Interviewer: The target is a tetratricopeptide repeat protein from Endozoicomonas: MKRLIPLLFAVLLTGCAGSGQIAYISPSILGGGSPYSDRSDAVGTLLDQAWNAMAEDELSRAGSALSRAMRISPTDPSVYYLMAQLRKEQGQYDQARELAGRALSLGPNHGLKRQLNAFLANLG

The starting binder is a nanobody, numbered sequentially: QVQLQESGGGLVQAGGSLRLSCAASGRTDIAKSVGWFRQAPGKEREFVAAINWSFGRKYDADSVKGRFAISRDNAKNTVYLQMNSLKPEDTAVYYCAASERRRIVTLEEEYAYWGQGTQVTVSS

Co-folded model of the target and the binder:
Amino acid sequence: MKRLIPLLFAVLLTGCAGSGQIAYISPSILGGGSPYSDRSDAVGTLLDQAWNAMAEDELSRAGSALSRAMRISPTDPSVYYLMAQLRKEQGQYDQARELAGRALSLGPNHGLKRQLNAFLANLG
Amino acid sequence: QVQLQESGGGLVQAGGSLRLSCAASGRTDIAKSVGWFRQAPGKEREFVAAINWSFGRKYDADSVKGRFAISRDNAKNTVYLQMNSLKPEDTAVYYCAASERRRIVTLEEEYAYWGQGTQVTVSS
């Protein structure tokens, strides 16, 4: 006499499939990494974290990292630039423009100044 | 809401190069990333490469890694696919697609906006 396969076996198979269906790419294998990845200071680490979080749709985490960076270095033009980028990604273009202007007033180096001017031009 | 127009397709000999362009218009503020997909005759459409507009994060499928390079020009609202060392197996209709996700995704279901496609033919 051949016995039927129990229904409990089919239930276990459905429980294992869920996590393997997400087609997101791990950030560790993506090209085009953070411009802050080679800074070793505490603020640089937070800027790197904020930049990576924004690239992954994690705007709340980016905000938390930038709030910490602002407390450590409230006059760093790079902090204001990345805050402006966050506001742009949130659709708050007037705030983004204001923060980029503040970054310019803090005396950024030539590279960051070019980035800020391009950022402002793309805001419209 | 987002319109995508591919160009740069054509006929090329094996070992040759082509550059595809994808010009975006309309609600480009919601198109957070752009991908290239391709469909050879009788085959399923497959992911080729994708790039994030704001942050430049990018990924190439293994089948094209080292031969194709994705890039973008934000001022022109245009994404490029540089295709080098072309093989007959690269013959397909190439589609530009846009996602509202900043994170790179490879499933075509994550791309809400599509171009009409451009034919690439690689002769031996």
């Amino acid at each position: 006499m051949k016995r039927l396969i129990p229904l409990l076996f089919a239930v276990l198979l459905t429980g294992c499939a869920g996590s393997g269906q997400i087609a997101y790419i791990s950030p560790s294998i993506l090209g085009g990494g953070s411009p802050y990845s080679d800074r070793s200071d505490a603020v640089g680490t937070l800027l790197d974290q904020a930049w990576n979080a924004m690239a992954e749709d994690e705007l709340s985490r980016a905000g938390s990292a930038l709030s910490r960076a602002m407390r450590i270095s409230p006059t760093d033009p790079s902090v204001y630039y990345l805050m402006a980028q966050l506001r742009k990604e949130q659709g708050q273009y007037d705030q983004a423009r204001e923060l980029a202007g503040r970054a310019l007033s803090l005396g950024p180096n030539h590279g960051l100044k070019r980035q800020l001017n391009a950022f402002l031009a793309n805001l419209g | 809401q987002v319109q995508l127009q591919e160009s740069g397709g054509g006929l090329v000999q094996a070992g040759g190069s082509l550059r595809l362009s994808c010009a975006a218009s309309g609600r480009t503020d919601i198109a957070k990333s752009v991908g290239w997909f391709r469909q050879a005759p009788g085959k399923e459409r497959e992911f080729v490469a994708a790039i994030n507009w704001s942050f430049g994060r990018k990924y190439d499928a293994d089948s094209v890694k080292g031969r194709f390079a994705i890039s973008r020009d934000n001022a022109k609202n245009t994404v490029y696919l540089q295709m080098n060392s072309l093989k007959p197996e690269d013959t397909a209709v190439y589609y530009c697609a846009a996602s509202e996700r900043r994170r790179i995704v490879t499933l075509e279901e994550e791309y809400a906006y599509w171009g009409q496609g451009t034919q690439v033919t690689v002769s031996s």

Designer: All structures and binding effects here come from prediction rather than measurement.

Interviewer: The first mutant combines F55M, Y59R, R101K and L107A. Binder Phe55 lies against target Trp51, Met54, Ala55, Gln85 and Glu89. Binder Tyr59 meets target Ile25, Ile29 and Leu30, while Arg101 and Leu107 touch target Tyr24 and Ala23, respectively. Does the modelled complex tighten or loosen?

Designer: It loosens greatly, with no reliable pose. Putting charge into a hydrophobic patch may hurt, but the swaps can't be separated.

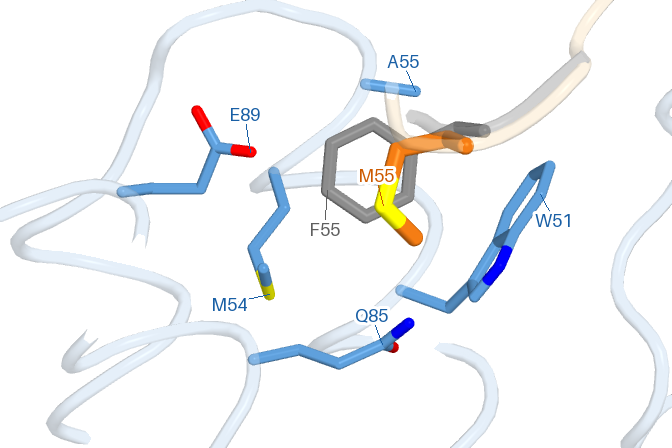
F55M, old side chain gray and new orange, with target Trp51, Met54 and Ala55 in blue. Each close-up shows one of several predicted models, with close polar atoms joined by dashes; the text goes by what most predictions agree on, which may be fewer bonds.

Interviewer: Binder Arg102 forms salt bridges with target Asp57 and Glu89 and touches Leu59. Does R102G strengthen binding?

Designer: Yes, predicted binding strengthens, and this becomes the current lead. Glycine keeps only the backbone hydrogen bond to target Asp57. Lost contacts don't explain a gain, though glycine may let the CDR3 loop settle more comfortably.

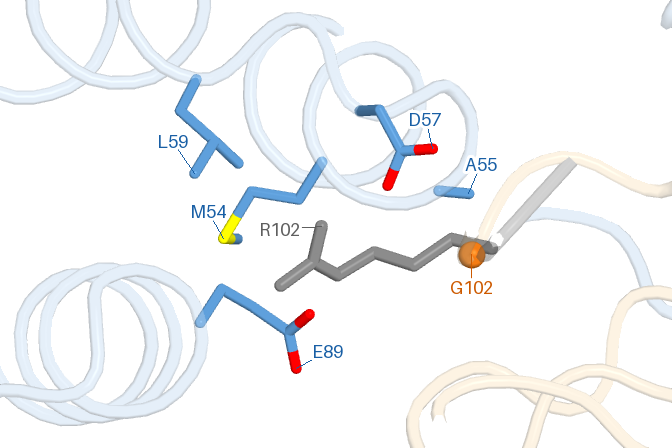
R102G beside target Asp57, Leu59 and Glu89.

Interviewer: Next come F55L, R57I, G102F and L107R. Binder Arg57 rests on target Leu30, Trp51 and Ala55, hydrogen-bonds to Asn52 and pairs with Glu56. Binder Leu107 now touches target Ile22. Is the complex stronger or weaker?

Designer: Much weaker in the prediction, and the pose moves. Ile57 keeps the packing without the polar bonds, Leu55 loses target Glu89, Phe102 trades its backbone bond for packing, and Arg107 finds no stable partner. The lost polar bonds may contribute.

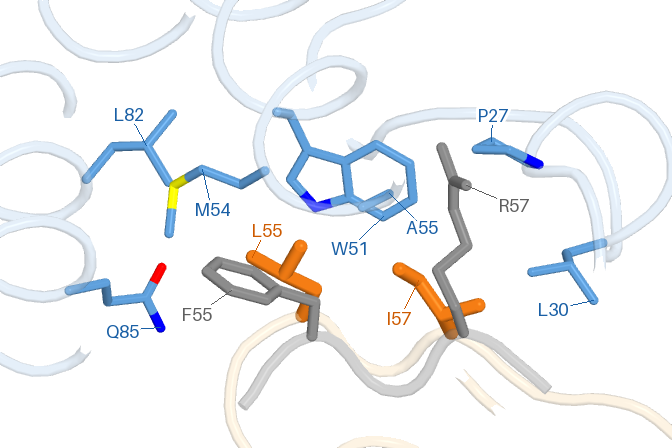
R57I and F55L near target Leu30, Trp51, Met54 and Ala55.

Interviewer: What about S54T, F55V, R57Y and K58R? Binder Ser54 hydrogen-bonds to target Glu89, Phe55 and Arg57 share target Trp51, and Lys58 bonds backbone to backbone with target Gly31. Tighter or looser?

Designer: The modelled complex is far looser and has no dependable arrangement. Changing so much of CDR2 probably disrupts its fit.

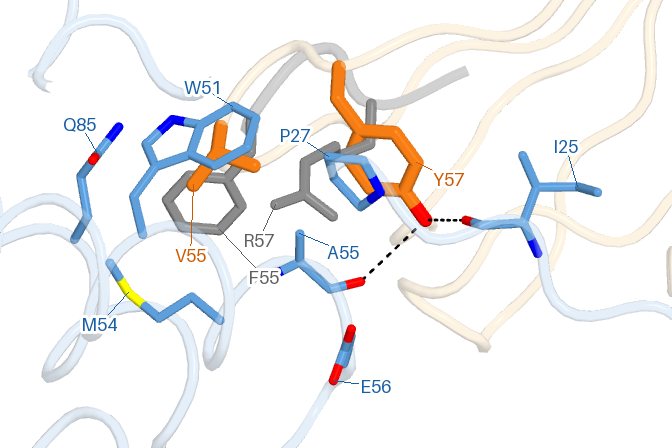
R57Y and F55V near target Trp51, Met54, Ala55 and Glu56.

Interviewer: F55Y adds a hydroxyl to the binder ring lying on target Trp51, Met54, Ala55 and Glu89. Does binding strengthen?

Designer: No, predicted binding gets much weaker. Tyr55 keeps the packing and hydrogen-bonds to target Glu89, but binder Ser54 loses its own bond to that residue. The hydroxyl may displace a better partner while paying a price for shedding water.

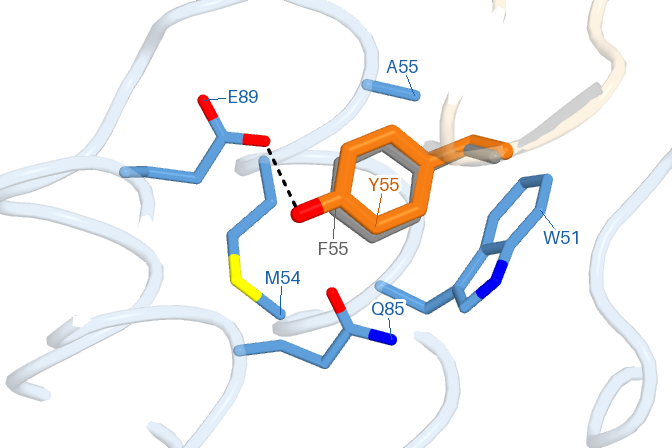
F55Y beside target Trp51, Met54 and Glu89.

Interviewer: The binder's Asn52 only grazes target Ala55. Does N52F strengthen or weaken the complex?

Designer: It weakens the predicted complex sharply, leaving no trustworthy pose. The ring may not fit, or asparagine may help shape CDR2.

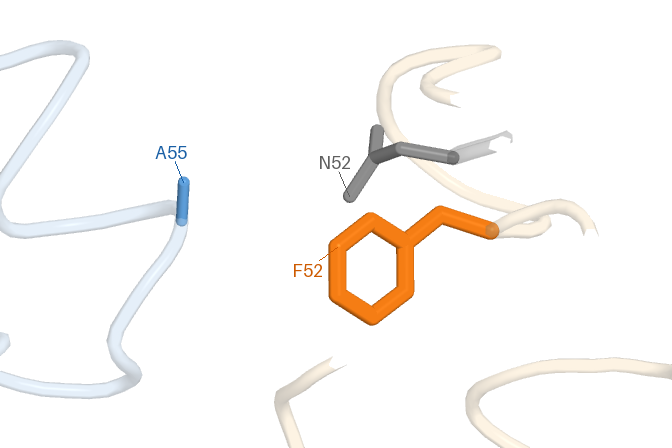
The binder's N52F beside target Ala55.

Interviewer: Binder Val105 sits against target Ala23 and Tyr24. Does V105K tighten or loosen the complex?

Designer: It loosens it in the model. Lys105 makes no lasting contact, the binder shifts, and its Lys58 loses the backbone bond to target Gly31. A long, charged side chain seems to suit this spot poorly.

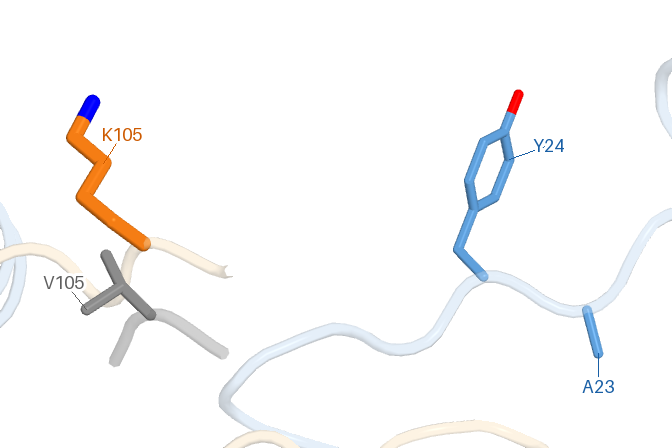
V105K beside target Ala23 and Tyr24.

Interviewer: Take D29N, R57E, Y59N and I104F. Binder Asp29 touches target Tyr93, Arg57 pairs with target Glu56, and Tyr59 and Ile104 both contact target Ile25 and Leu30. Does this mutant bind more strongly?

Designer: No, computed binding is far weaker, and the binder's placement is uncertain. Glu57 could repel target Glu56, and Asn59 offers less hydrophobic surface, but neither effect is isolated.

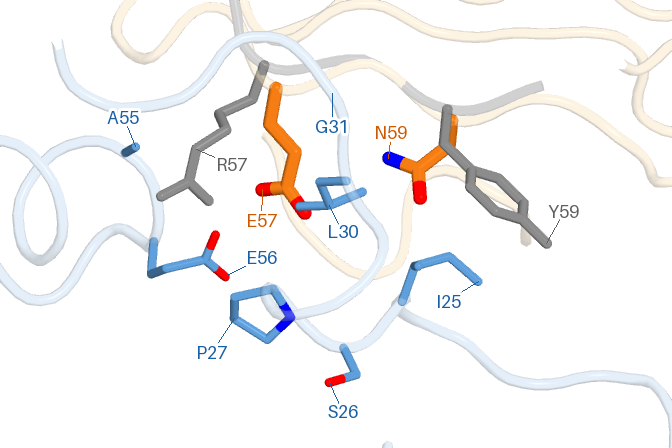
R57E and Y59N, laid onto the earlier pose, near target Ile25, Leu30 and Glu56.

Interviewer: R57Y alone replaces the binder arginine that bonds to target Asn52 and Glu56. Stronger or weaker?

Designer: The complex is predicted to be much weaker, with no convincing pose. A rigid, neutral ring probably can't reproduce arginine's combination of flexible packing and hydrogen bonding.

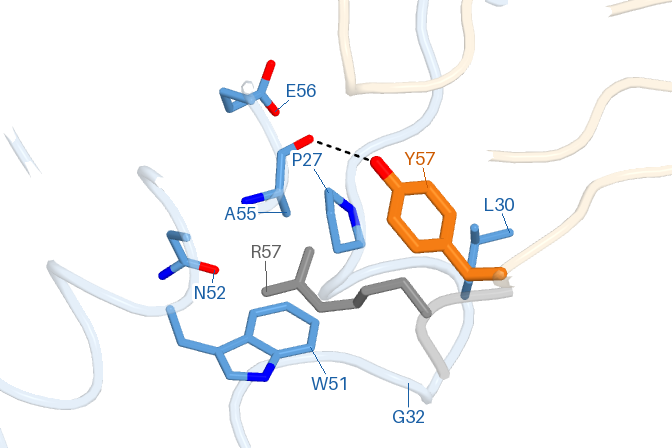
R57Y among target Leu30, Trp51, Asn52 and Glu56.

Interviewer: Now K32G, F55W, G56T and V105I. Binder Lys32 forms a salt bridge with target Glu89, and Gly56 brushes target Gly31 and Gly32. Binder Phe55 and Val105 lean on target Trp51 and Tyr24, respectively. Does the complex tighten or loosen?

Designer: It loosens greatly in the model, and no clear pose emerges. Removing the salt bridge or crowding CDR2 could be responsible.

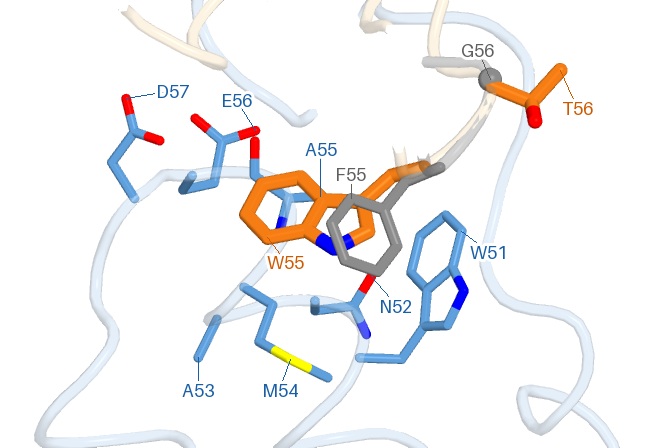
F55W and G56T, laid onto the earlier pose, near target Trp51, Met54 and Ala55.

Interviewer: Binder Lys58 touches target Gly31 and bonds to its backbone. Does K58Y strengthen binding?

Designer: Yes, predicted binding improves, so K58Y joins R102G in the current lead. Tyr58 keeps the backbone bond and covers target Gly32 too, plausibly because glycines leave a flat surface for a ring. Binder Arg57 also gives up target Asn52 and Ala55 for bonds to the backbone of Pro27 and Gly31.

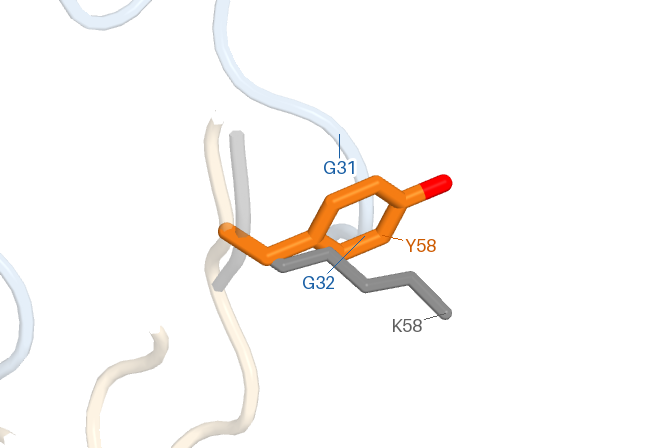
K58Y beside target Gly31 and Gly32.

Interviewer: Consider F55Y, R101T, R103K and L107P. Binder Phe55 sits on the target's Trp51 helix, Arg101 and Arg103 touch target Tyr24, and Leu107 meets target Ala23. Arg103 also bonds to target Glu56 and Asp57. Is the complex strengthened or weakened?

Designer: Greatly weakened, by prediction. Thr101 bonds to target Asp57, Lys103 merely touches target Glu56, and Pro107 keeps target Ala23. Tyr55 again takes target Glu89 from binder Ser54, making it a likely contributor given its effect alone.

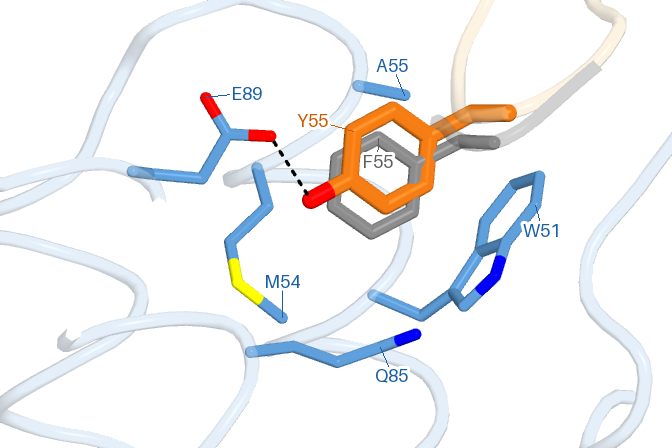
F55Y with target Trp51, Ala55 and Glu89.

Interviewer: Binder Arg57 now bonds to the target backbone at Pro27 and Gly31 and lies against Leu30 and Trp51. Does R57L tighten or loosen things?

Designer: The modelled complex loosens markedly. Leucine contacts target Leu30, Gly33, Trp51 and Ala55, but the hydrogen bonds vanish. Packing alone apparently can't replace them.

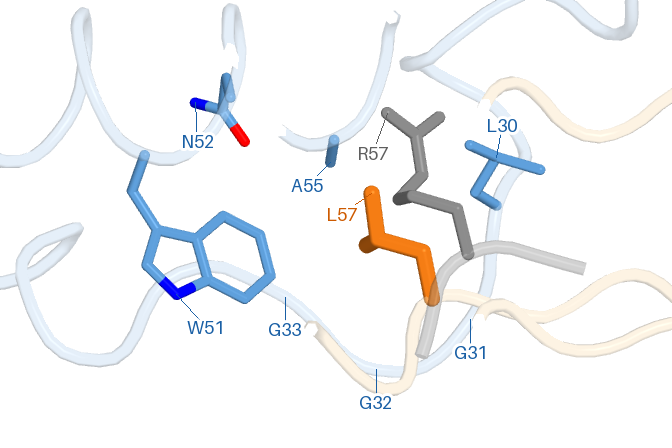
R57L among target Leu30, Gly33, Trp51 and Ala55.

Interviewer: How about D29Y, S54N, Y58F and L107N? In that order, the old binder residues skim target Tyr93, bond to Glu89, cover Gly31 and Gly32, and touch Ala23. Does binding strengthen?

Designer: No, it is predicted to fall steeply. Yet Tyr29 rests on target Tyr93, Asn54 bonds to target Lys88 and Glu89, Phe58 keeps the glycine contacts, and Asn107 bonds to target Ala23. These contacts don't explain the drop, although binder Arg57 losing target Trp51 might contribute.

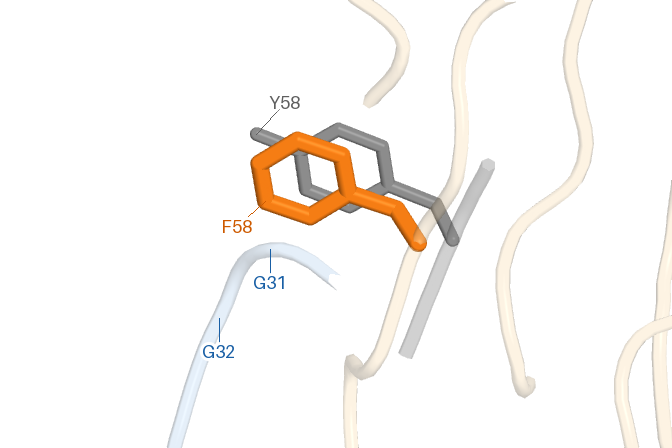
Y58F beside target Gly31 and Gly32.

Interviewer: And F55L, R103K, V105S and L107P? Binder Phe55 touches target Trp51, Met54, Ala55 and Glu89, Arg103 pairs with target Glu56, and Val105 and Leu107 share target Ala23. Stronger or weaker?

Designer: The predicted complex is stronger, and all four swaps enter the current lead. Leu55 retains target Trp51, Met54 and Ala55, and Lys103 holds target Glu56 and Asp57. Pro107 meets target Ile22, while Ser105 hardly reaches target Ile25. Binder Arg101 and Ile104 lose their bonds to target Tyr24 and Ile25. The contacts offer no clear reason for the gain, and no single swap can take credit.

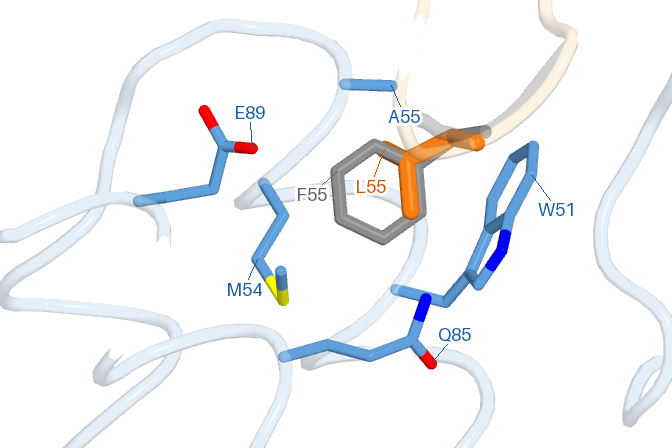
F55L beside target Trp51, Met54 and Ala55.

Interviewer: Which design comes out best?

Designer: The one with F55L, K58Y, R102G, R103K, V105S and L107P, predicted to bind far better than the start: QVQLQESGGGLVQAGGSLRLSCAASGRTDIAKSVGWFRQAPGKEREFVAAINWSLGRYYDADSVKGRFAISRDNAKNTVYLQMNSLKPEDTAVYYCAASERGKISTPEEEYAYWGQGTQVTVSS

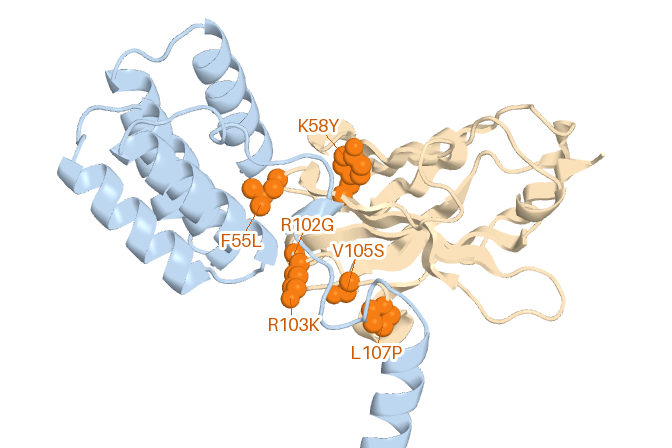
The final complex, target pale blue and binder pale orange, with changed side chains as orange spheres.

Interviewer: So what does this target want from a binder?

Designer: The predictions favor a CDR2 with leucine or phenylalanine at 55 against target Trp51, Met54 and Ala55, arginine at 57 bonding to the target backbone, and tyrosine at 58 over target Gly31 and Gly32. Binder Tyr59 covers target Ile29 and Leu30, while Lys32 and Ser54 hold target Glu89, though none of these three is swapped alone.

In CDR3, they favor glycine at 102, whose backbone bonds to target Asp57, and a positive residue at 103 for target Glu56, with proline at 107 accommodated against target Ile22. They argue against tyrosine at binder position 55, leucine or tyrosine at 57, phenylalanine at 52 and lysine at 105.